# Side-chain replacements in a minibinder against a carboxymuconolactone decarboxylase family protein

The target was a carboxymuconolactone decarboxylase family protein, or possibly one domain of it, from Pseudonocardiaceae bacterium YIM PH 21723. Every structure and outcome here was computed, and no binding was measured.

Target: MTSSRFEWNTVQPEIGAAMVALSGAVKKAAADVGIDELLLHLIDIRASQLNGCAFCLDMHTREARKAGATDNHLLAVTTWQESPRFSAQERAVLALAEAVTTLGEGYVSDEVYAQAKAEFADDQVAVLIWRATVINSWNRIVLGSRTRIPASHLKD

Starting binder, 91 residues: DEDDEDDEDDEDEDEYYLRRMIPFPRYFMELFSRDLGISDVDDLDDDEIIRIILELMRQGGGDPASSAFYYSLEELLDMFEYFFDDDDDDR

The predicted pose of the binder on its target:
Amino acid sequence: MTSSRFEWNTVQPEIGAAMVALSGAVKKAAADVGIDELLLHLIDIRASQLNGCAFCLDMHTREARKAGATDNHLLAVTTWQESPRFSAQERAVLALAEAVTTLGEGYVSDEVYAQAKAEFADDQVAVLIWRATVINSWNRIVLGSRTRIPASHLKD
Amino acid sequence: DEDDEDDEDDEDEDEYYLRRMIPFPRYFMELFSRDLGISDVDDLDDDEIIRIILELMRQGGGDPASSAFYYSLEELLDMFEYFFDDDDDDR
Repeated sequence: MTSSRFEWNTVQPEIGAAMVALSGAVKKAAADVGIDELLLHLIDIRASQLNGCAFCLDMHTREARKAGATDNHLLAVTTWQESPRFSAQERAVLALAEAVTTLGEGYVSDEVYAQAKAEFADDQVAVLIWRATVINSWNRIVLGSRTRIPASHLKD
Repeated sequence: DEDDEDDEDDEDEDEYYLRRMIPFPRYFMELFSRDLGISDVDDLDDDEIIRIILELMRQGGGDPASSAFYYSLEELLDMFEYFFDDDDDDR
């Protein structure tokens, strides 16, 4: 069995604790400004797919199911642009997650930003961008440390 | 709430996982010590740290001044549960 490289919660635990607190601050801000929790899970899932983070994808897919996402909804995320299963708000957060994650030509383009502004207030858009930033940071420390999906979660 | 049976309660499970993550709970409490009114976290041993966190979990959120702590605690506990969740289906 391939082991992790290091445990981010015991090697430099002050940094790990600050990262958890940052995640909590974003979650609180989302609640304060009225962002549906499922939208946060979609950001987490799409960023994790694009970055190839199996641990984060497994964890956040489970969280999305607990929040009411169906398997058909979750399976469609990787092809969301062609799928009719996503609302305008869901499409806006998925586009934003891709832009923040890939930082391709145009970085976070005016077009993607305008799509978000069509669906969300200014303070909501700021929180959505913070969420995308935070999940990308988690993807990186998890991949760098080779944090493993627990064996108990592999029993499907 | 007193248990009088062999039933696992969530607090015993949470305590088990928090102890597995030592010294992480100490640094987590330091980040929120001012908001919680806890001075001199360095003077507390790990047993005291764990007990304080468990007591805060029992109190729950309701005060806006402490809501940042409880959101962050929820994230911490979700990670502990995912990280150390075993094959027990009933909670």

The starting design met the target mainly through two helices. From helix 2, Phe24, Tyr27, Leu31 and Phe32 lay against the target between Trp8 and Ala21. On helix 4, Ala68 sat against the target's Lys28, Tyr71 covered its Gly24, Lys27, Lys28 and Ala31, and Glu74 and Glu75 formed salt bridges with its Lys27. Further along, the binder's Met79, Tyr82 and Phe83 met a largely nonpolar area that included the target's Trp8, Phe55, Met59 and Trp138.

Each trial was made on, and compared with, the best design so far, called the template.

## Trial 1: Met79Asp and Tyr82Trp

The Met79Asp, Tyr82Trp variant's predicted affinity sank below the template's. Met79 had rested on the target's Met59 and Trp138, whereas aspartate left both and brought a negative charge near the target's Glu63. Trp82 kept the tyrosine's packing partners but lost its hydrogen bonds to the target's Asp58 and His153. Either change could have been costly.

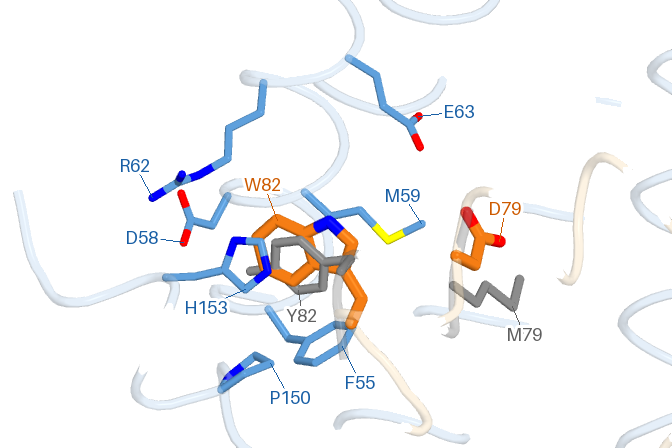
Tyr82Trp and Met79Asp near the target's Phe55, Asp58, Met59, Glu63 and His153, with old side chains gray, new ones orange and target residues blue. Here and below, any dashes link polar atoms that lie close in one sampled model; the text goes by what most predictions agree on, which may be fewer bonds.

## Trial 2: Phe28Leu and Glu74Asp

Phe28Leu with Glu74Asp yielded a binder predicted to grip the target about as firmly as the template. Leucine, like phenylalanine, only grazed the target's Ala17 and Val20, adding a faint touch on Ala21. The shorter Asp74 still paired with the target's Lys27, so both roles seemed preserved. Neither replacement was kept.

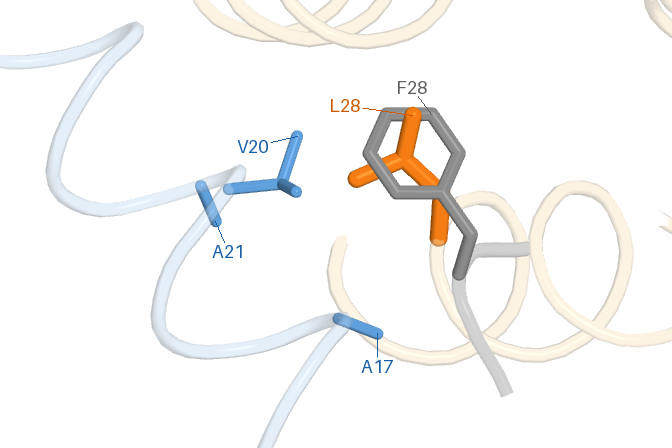
Phe28Leu beside the target's Ala17, Val20 and Ala21.

## Trial 3: Tyr71His and Asp87Ser

Following Tyr71His and Asp87Ser, the binder was predicted to bind more weakly. Histidine stayed on the target's Lys27 and Lys28 but no longer covered Gly24 or Ala31, and the binder's Glu75 lost its hold on Lys27. Position 87, in the tail, had no steady contact either way, making the smaller ring the likelier cause.

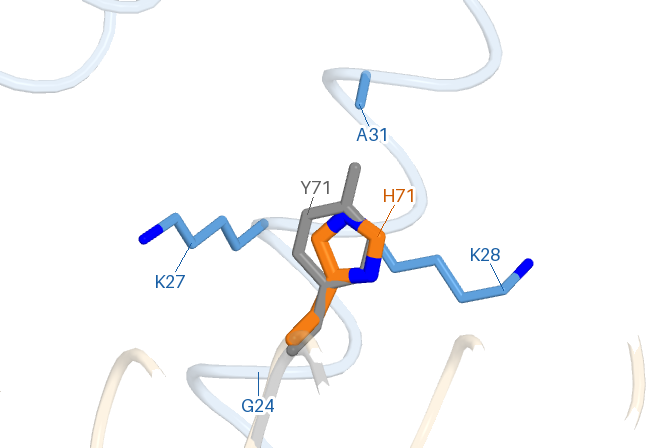
Tyr71His with the target's Gly24, Lys27, Lys28 and Ala31.

## Trial 4: Leu31Lys and Ala68Gly

The computed affinity of the Leu31Lys, Ala68Gly variant fell far below the template's. It could not be placed reliably on the target, so its contacts were unknown. Leu31 had lain on the target's Ala17, a poor partner for a charge, and Ala68 on its Lys28. Glycine also tends to loosen helices, so either replacement might have been responsible.

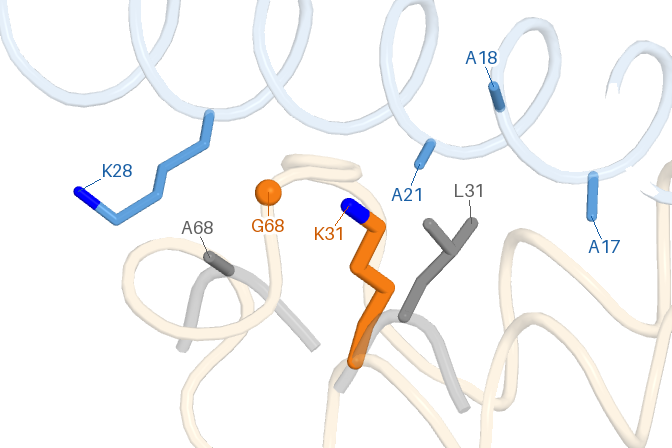
Leu31Lys and Ala68Gly laid onto the earlier pose, near the target's Ala17, Ala18, Ala21 and Lys28.

## Trial 5: Phe83Met and Asp85Gly

Phe83Met with Asp85Gly yielded a binder expected to grip the target more firmly than the template. At the end of helix 4, methionine kept the contact with the target's Trp8 and reached Phe55 instead of Thr147. Gly85 gave up a backbone hydrogen bond to the target's Ser152. A flexible nonpolar chain may have fitted those aromatic rings better, or glycine may have eased the exit from the helix. Both replacements entered the template.

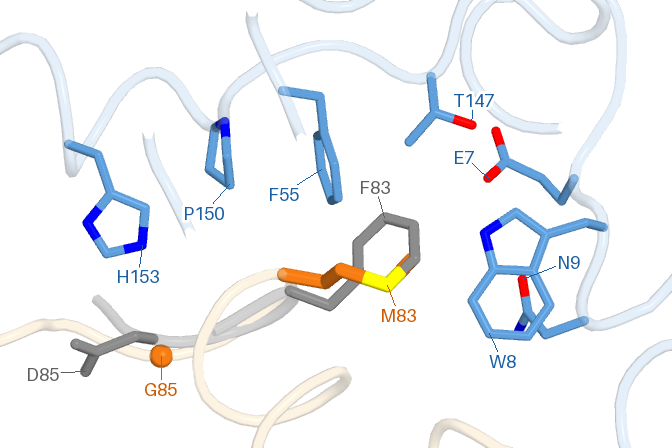
Phe83Met and Asp85Gly near the target's Trp8, Phe55, Thr147, Pro150 and His153.

## Trial 6: Ala68Leu and Asp88Ser

Following Ala68Leu and Asp88Ser, predicted binding was far weaker, and no dependable binding arrangement emerged. In this template Ala68 only brushed the target's Lys28, while Asp88 had no steady partner. Leucine may have been too bulky for that spot, though the pair did not isolate it.

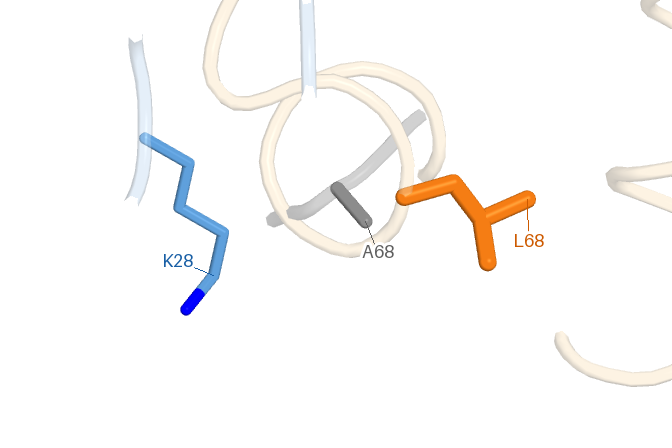
Ala68Leu laid onto the earlier pose, beside the target's Lys28.

## Trial 7: Ser67Ile and Tyr71Glu

The Ser67Ile, Tyr71Glu variant's modelled affinity dropped far below the template's. Ile67 pressed on the target's Lys28, which serine had only skimmed. Glu71 formed a salt bridge with the target's Lys27 and still met Gly24 and Lys28, but lost Ala31, and the binder's Phe80 came away from the target's Trp8. An added charge pair apparently could not substitute for the broad tyrosine ring, although Ile67 may have contributed.

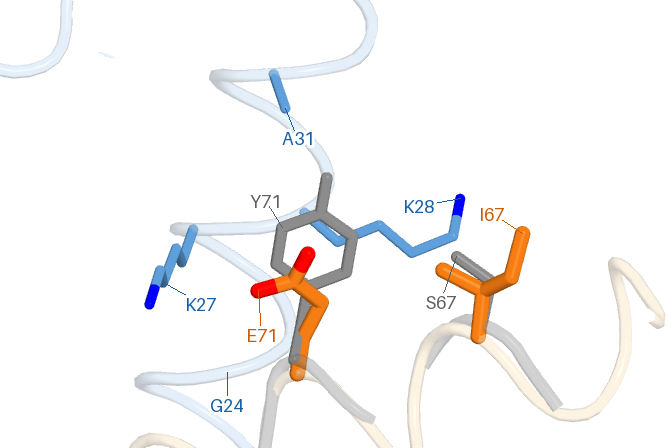
Tyr71Glu and Ser67Ile with the target's Gly24, Lys27, Lys28 and Ala31.

## Trial 8: Phe28Tyr and Phe32Val

Phe28Tyr with Phe32Val gave a binder predicted to grip much less firmly than the template. Tyr28 remained marginal to the target's Ala17 and Val20. The short Val32 lost the contact phenylalanine had made with the target's Ala21, and the binder's Glu75 lost its salt bridge. Shortening position 32 seemed the likelier cause, since an alanine-rich surface leaves the binder to supply the bulk.

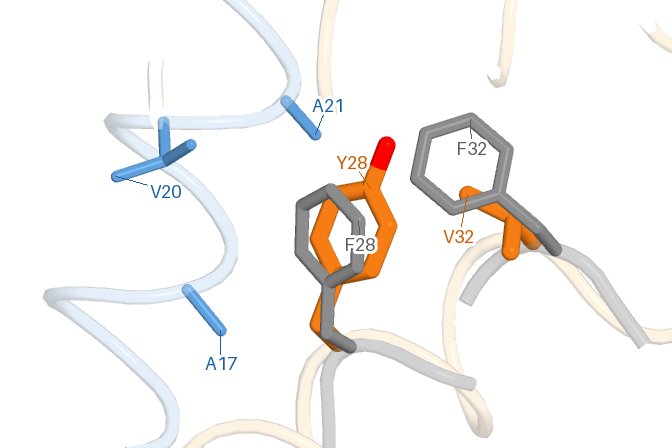
Phe28Tyr and Phe32Val facing the target's Ala17, Val20 and Ala21.

## Trial 9: Tyr27Ala and Asp78Lys

Following Tyr27Ala and Asp78Lys, the binder was expected to bind more weakly. Ala27 kept the target's Pro13 but lost Glu14. Lys78 removed a like-charge pairing with the target's Glu63 and lay against it, yet approached the target's positive Lys27. One repulsion may simply have replaced another while helix 2 lost coverage.

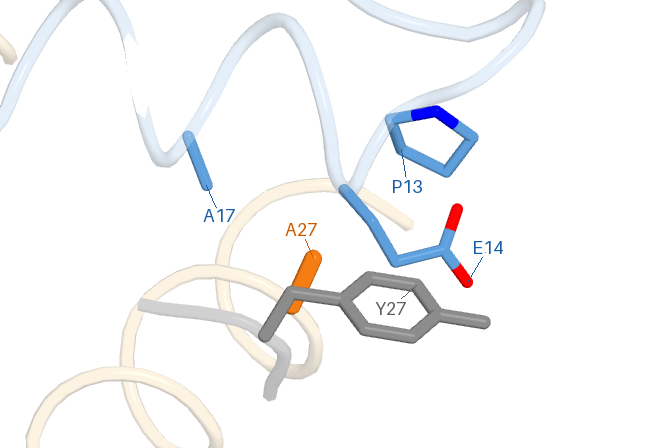
Tyr27Ala beside the target's Pro13, Glu14 and Ala17.

## Trial 10: Tyr71Ile and Met79Val

The Tyr71Ile, Met79Val variant's predicted affinity fell below the template's. Ile71 missed the target's Ala31, and the binder's Glu74 lost its salt bridge to the target's Lys27. Val79 retained the target's Trp8 and Met59 but fell short of Trp138. Nonpolar character alone seemed insufficient, as both side chains had less reach and their branching suits helices less well.

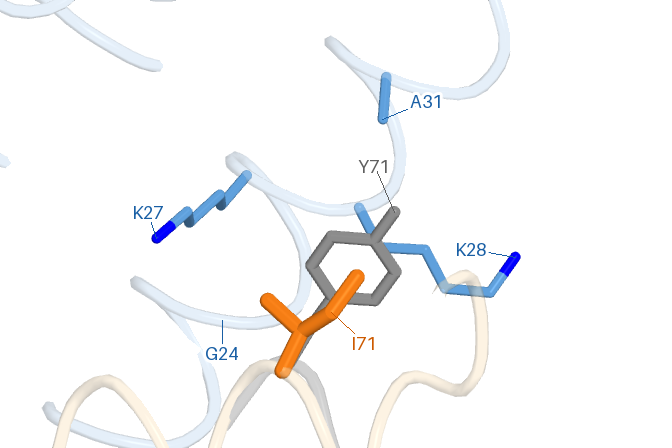
Tyr71Ile with the target's Gly24, Lys27, Lys28 and Ala31.

## Trial 11: Tyr27Trp and Glu75Lys

Tyr27Trp with Glu75Lys yielded a binder modelled to grip far less firmly than the template. Tryptophan covered the target's Pro13 and Glu14 as tyrosine had. Lys75 lay on the target's Val20 and Ser23, giving up both packing and salt bridge with Lys27. The charge reversal was the more plausible cause.

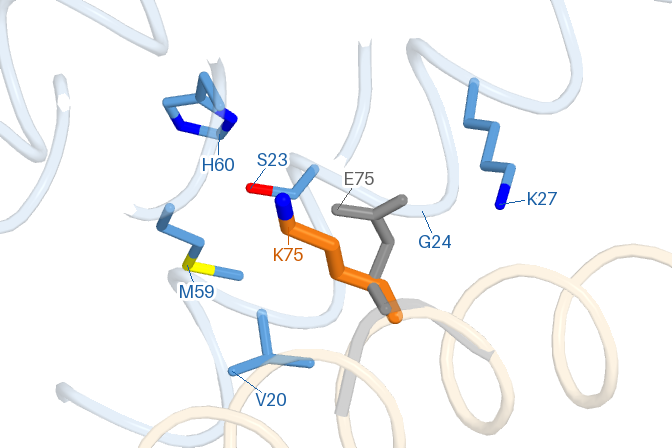
Glu75Lys among the target's Val20, Ser23, Lys27, Met59 and His60.

## Trial 12: Ser67Asp and Asp86Leu

Following Ser67Asp and Asp86Leu, predicted binding was about as strong as before. Asp67 settled against the target's Lys28 without forming a salt bridge, and Leu86 lost a faint contact with the target's Ser152. These peripheral changes appeared to matter little, and the template stayed unchanged.

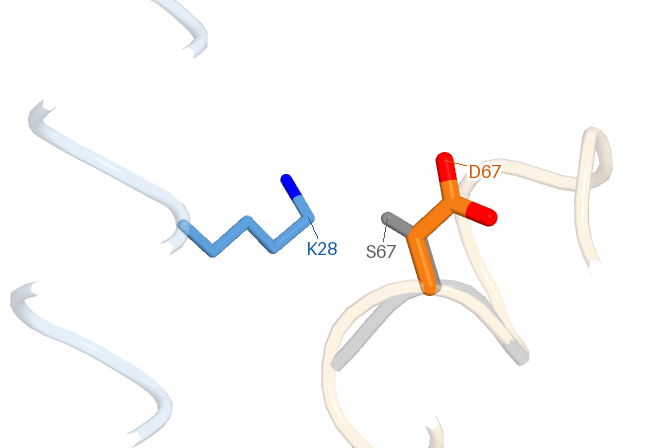
Ser67Asp beside the target's Lys28.

## Trial 13: Tyr71Gln and Glu75Arg

The Tyr71Gln, Glu75Arg variant's expected affinity lay far below the template's. Gln71 kept the target's Gly24, Lys27 and Lys28 but, like the earlier replacements there, missed Ala31. Arg75 left the target's Ser23 and Lys27 for a salt bridge with Glu63. That new pairing apparently could not offset what the two positions had lost.

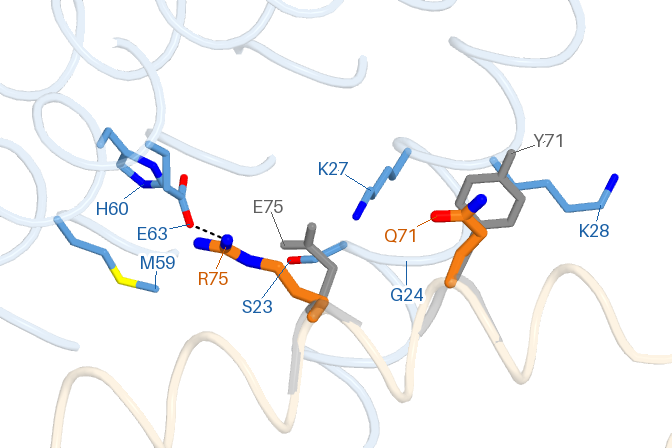
Tyr71Gln and Glu75Arg near the target's Ser23, Gly24, Lys27, Lys28 and Glu63.

## Trial 14: Met21Asn and Phe24Leu

Met21Asn with Phe24Leu yielded a binder predicted to grip more firmly than the template. On helix 1, where methionine had no steady partner, Asn21 hydrogen-bonded to the target's Asn9. Leu24 kept the target's Asn9, Gly16 and Ala17 but released Trp8 and Val20. The binder's Pro23 came onto the target's Pro13, while its Phe80 drew back from the target's Trp8 and Asn9. The new bond, a closer seating allowed by the smaller leucine, or both may have helped. Both replacements were carried forward.

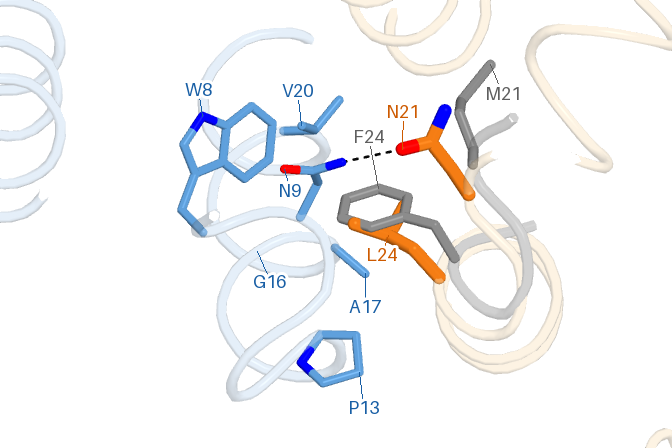
Phe24Leu and Met21Asn with the target's Trp8, Asn9, Pro13, Gly16, Ala17 and Val20.

## Trial 15: Ala68Leu and Asp89Glu

Following Ala68Leu and Asp89Glu, computed binding was much weaker, and the variant's position on the target was uncertain. Asp89 had made no steady contact, and Ala68 only a light one with the target's Lys28. The result echoed trial 6 with a different tail replacement, strengthening the suspicion of leucine at 68.

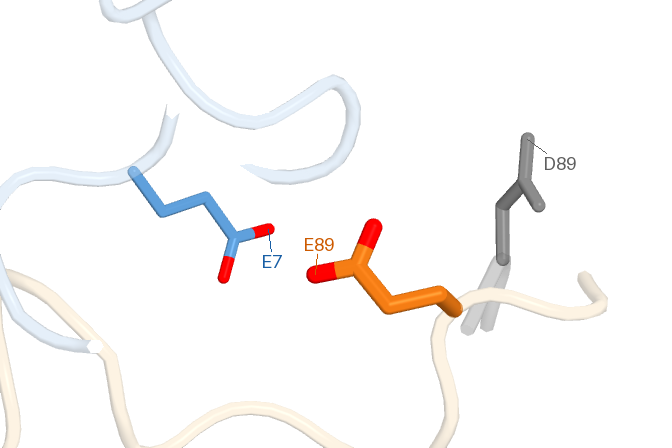
Asp89Glu laid onto the earlier pose, near the target's Glu7.

## Trial 16: Asp43Glu and Asp89Glu

The Asp43Glu, Asp89Glu variant's predicted affinity stayed roughly level with the template's. Both loop positions kept their charge and made no steady target contact, though the binder's Tyr82 lost its packing against the target's Asp58. Neither was kept. That Glu89 was tolerated here pointed to Ala68Leu as the cause in trial 15.

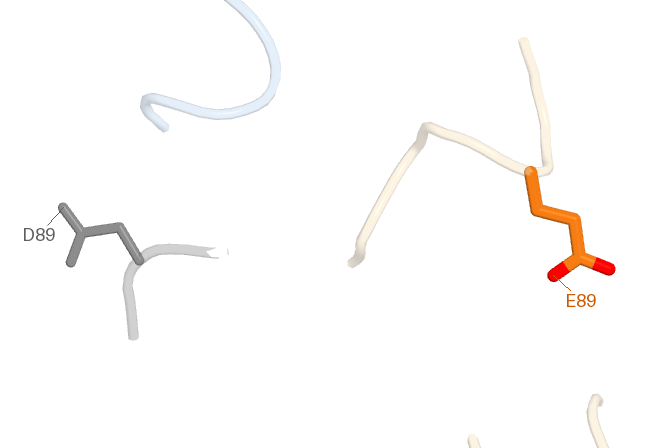
Asp89Glu, with the old binder laid onto the new pose and no target residue close enough to draw.

## Trial 17: Leu18Val and Ser66Gly

Leu18Val with Ser66Gly produced a binder expected to grip far less firmly than the template, and it found no reliable placement. Neither original residue had steadily touched the target, so contacts did not explain the result. Valine and glycine might have destabilized helices 1 and 4, respectively.

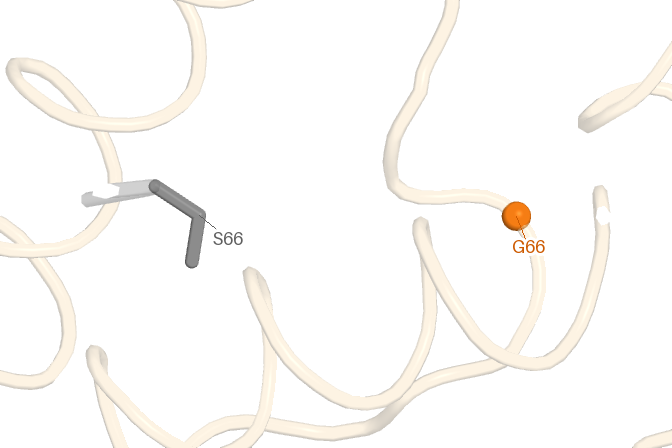
Ser66Gly laid onto the earlier pose, with no target residue close enough to draw.

## Trial 18: Glu75Asp and Phe80His

Following Glu75Asp and Phe80His, the binder was predicted to bind far more weakly. Asp75 kept the salt bridge to the target's Lys27 but no longer lay against it or Ser23. His80 met the target's Asn9 and hydrogen-bonded to it, while the binder's Met83 lost the target's Trp8. Lost packing at either site may have outweighed the new bond.

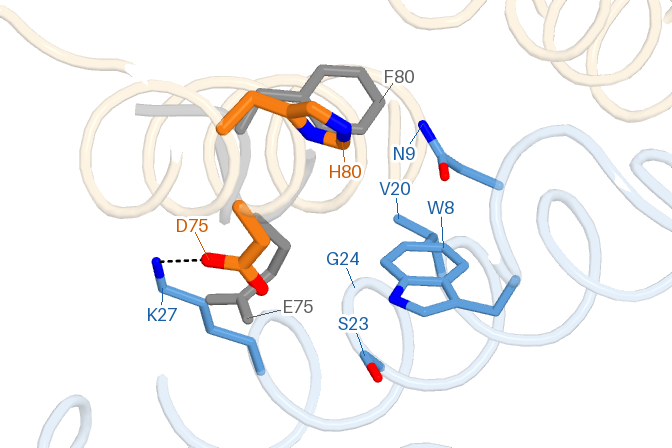
Glu75Asp and Phe80His near the target's Trp8, Asn9, Val20, Ser23 and Lys27.

## The final design and what the target wanted

The best design came from trial 14 and carried Met21Asn, Phe24Leu, Phe83Met and Asp85Gly. It was predicted to bind far better than the starting design, with a confidently modelled interface.

Final binder: DEDDEDDEDDEDEDEYYLRRNIPLPRYFMELFSRDLGISDVDDLDDDEIIRIILELMRQGGGDPASSAFYYSLEELLDMFEYMFGDDDDDR

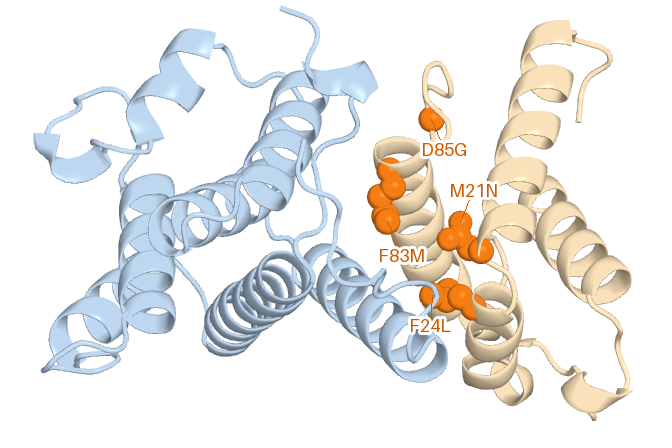
The whole final complex, with the target pale blue, the binder pale orange and side chains that differ from the start as orange spheres.

Because replacements came in pairs, preferences at single positions remained inferences. On helix 4, the predictions favored a small alanine at 68 and a broad tyrosine at 71, spanning the target's Gly24 to Ala31. They favored acids at 74 and 75 for the target's Lys27, with glutamate's length at 75. Toward the helix end, they favored long, flexible methionines at 79 and 83 against the target's Trp8, Phe55, Met59 and Trp138, followed by glycine at 85. Tyr82 supplied both packing and hydrogen bonds to the target's Asp58 and His153.

On the other side of the interface, the predictions favored Asn21, bonded to the target's Asn9, together with Leu24. They also favored retaining Tyr27, Leu31 and Phe32 to cover the target's helix from Pro13 to Ala21.

The predictions argued against bulk at 68, positive charge at 75, charge at 31 or 79, and shorter side chains at 32, 71 or 79. Glycine within helix 4 also appeared only in much poorer designs. New salt bridges or hydrogen bonds did not reliably compensate for lost packing.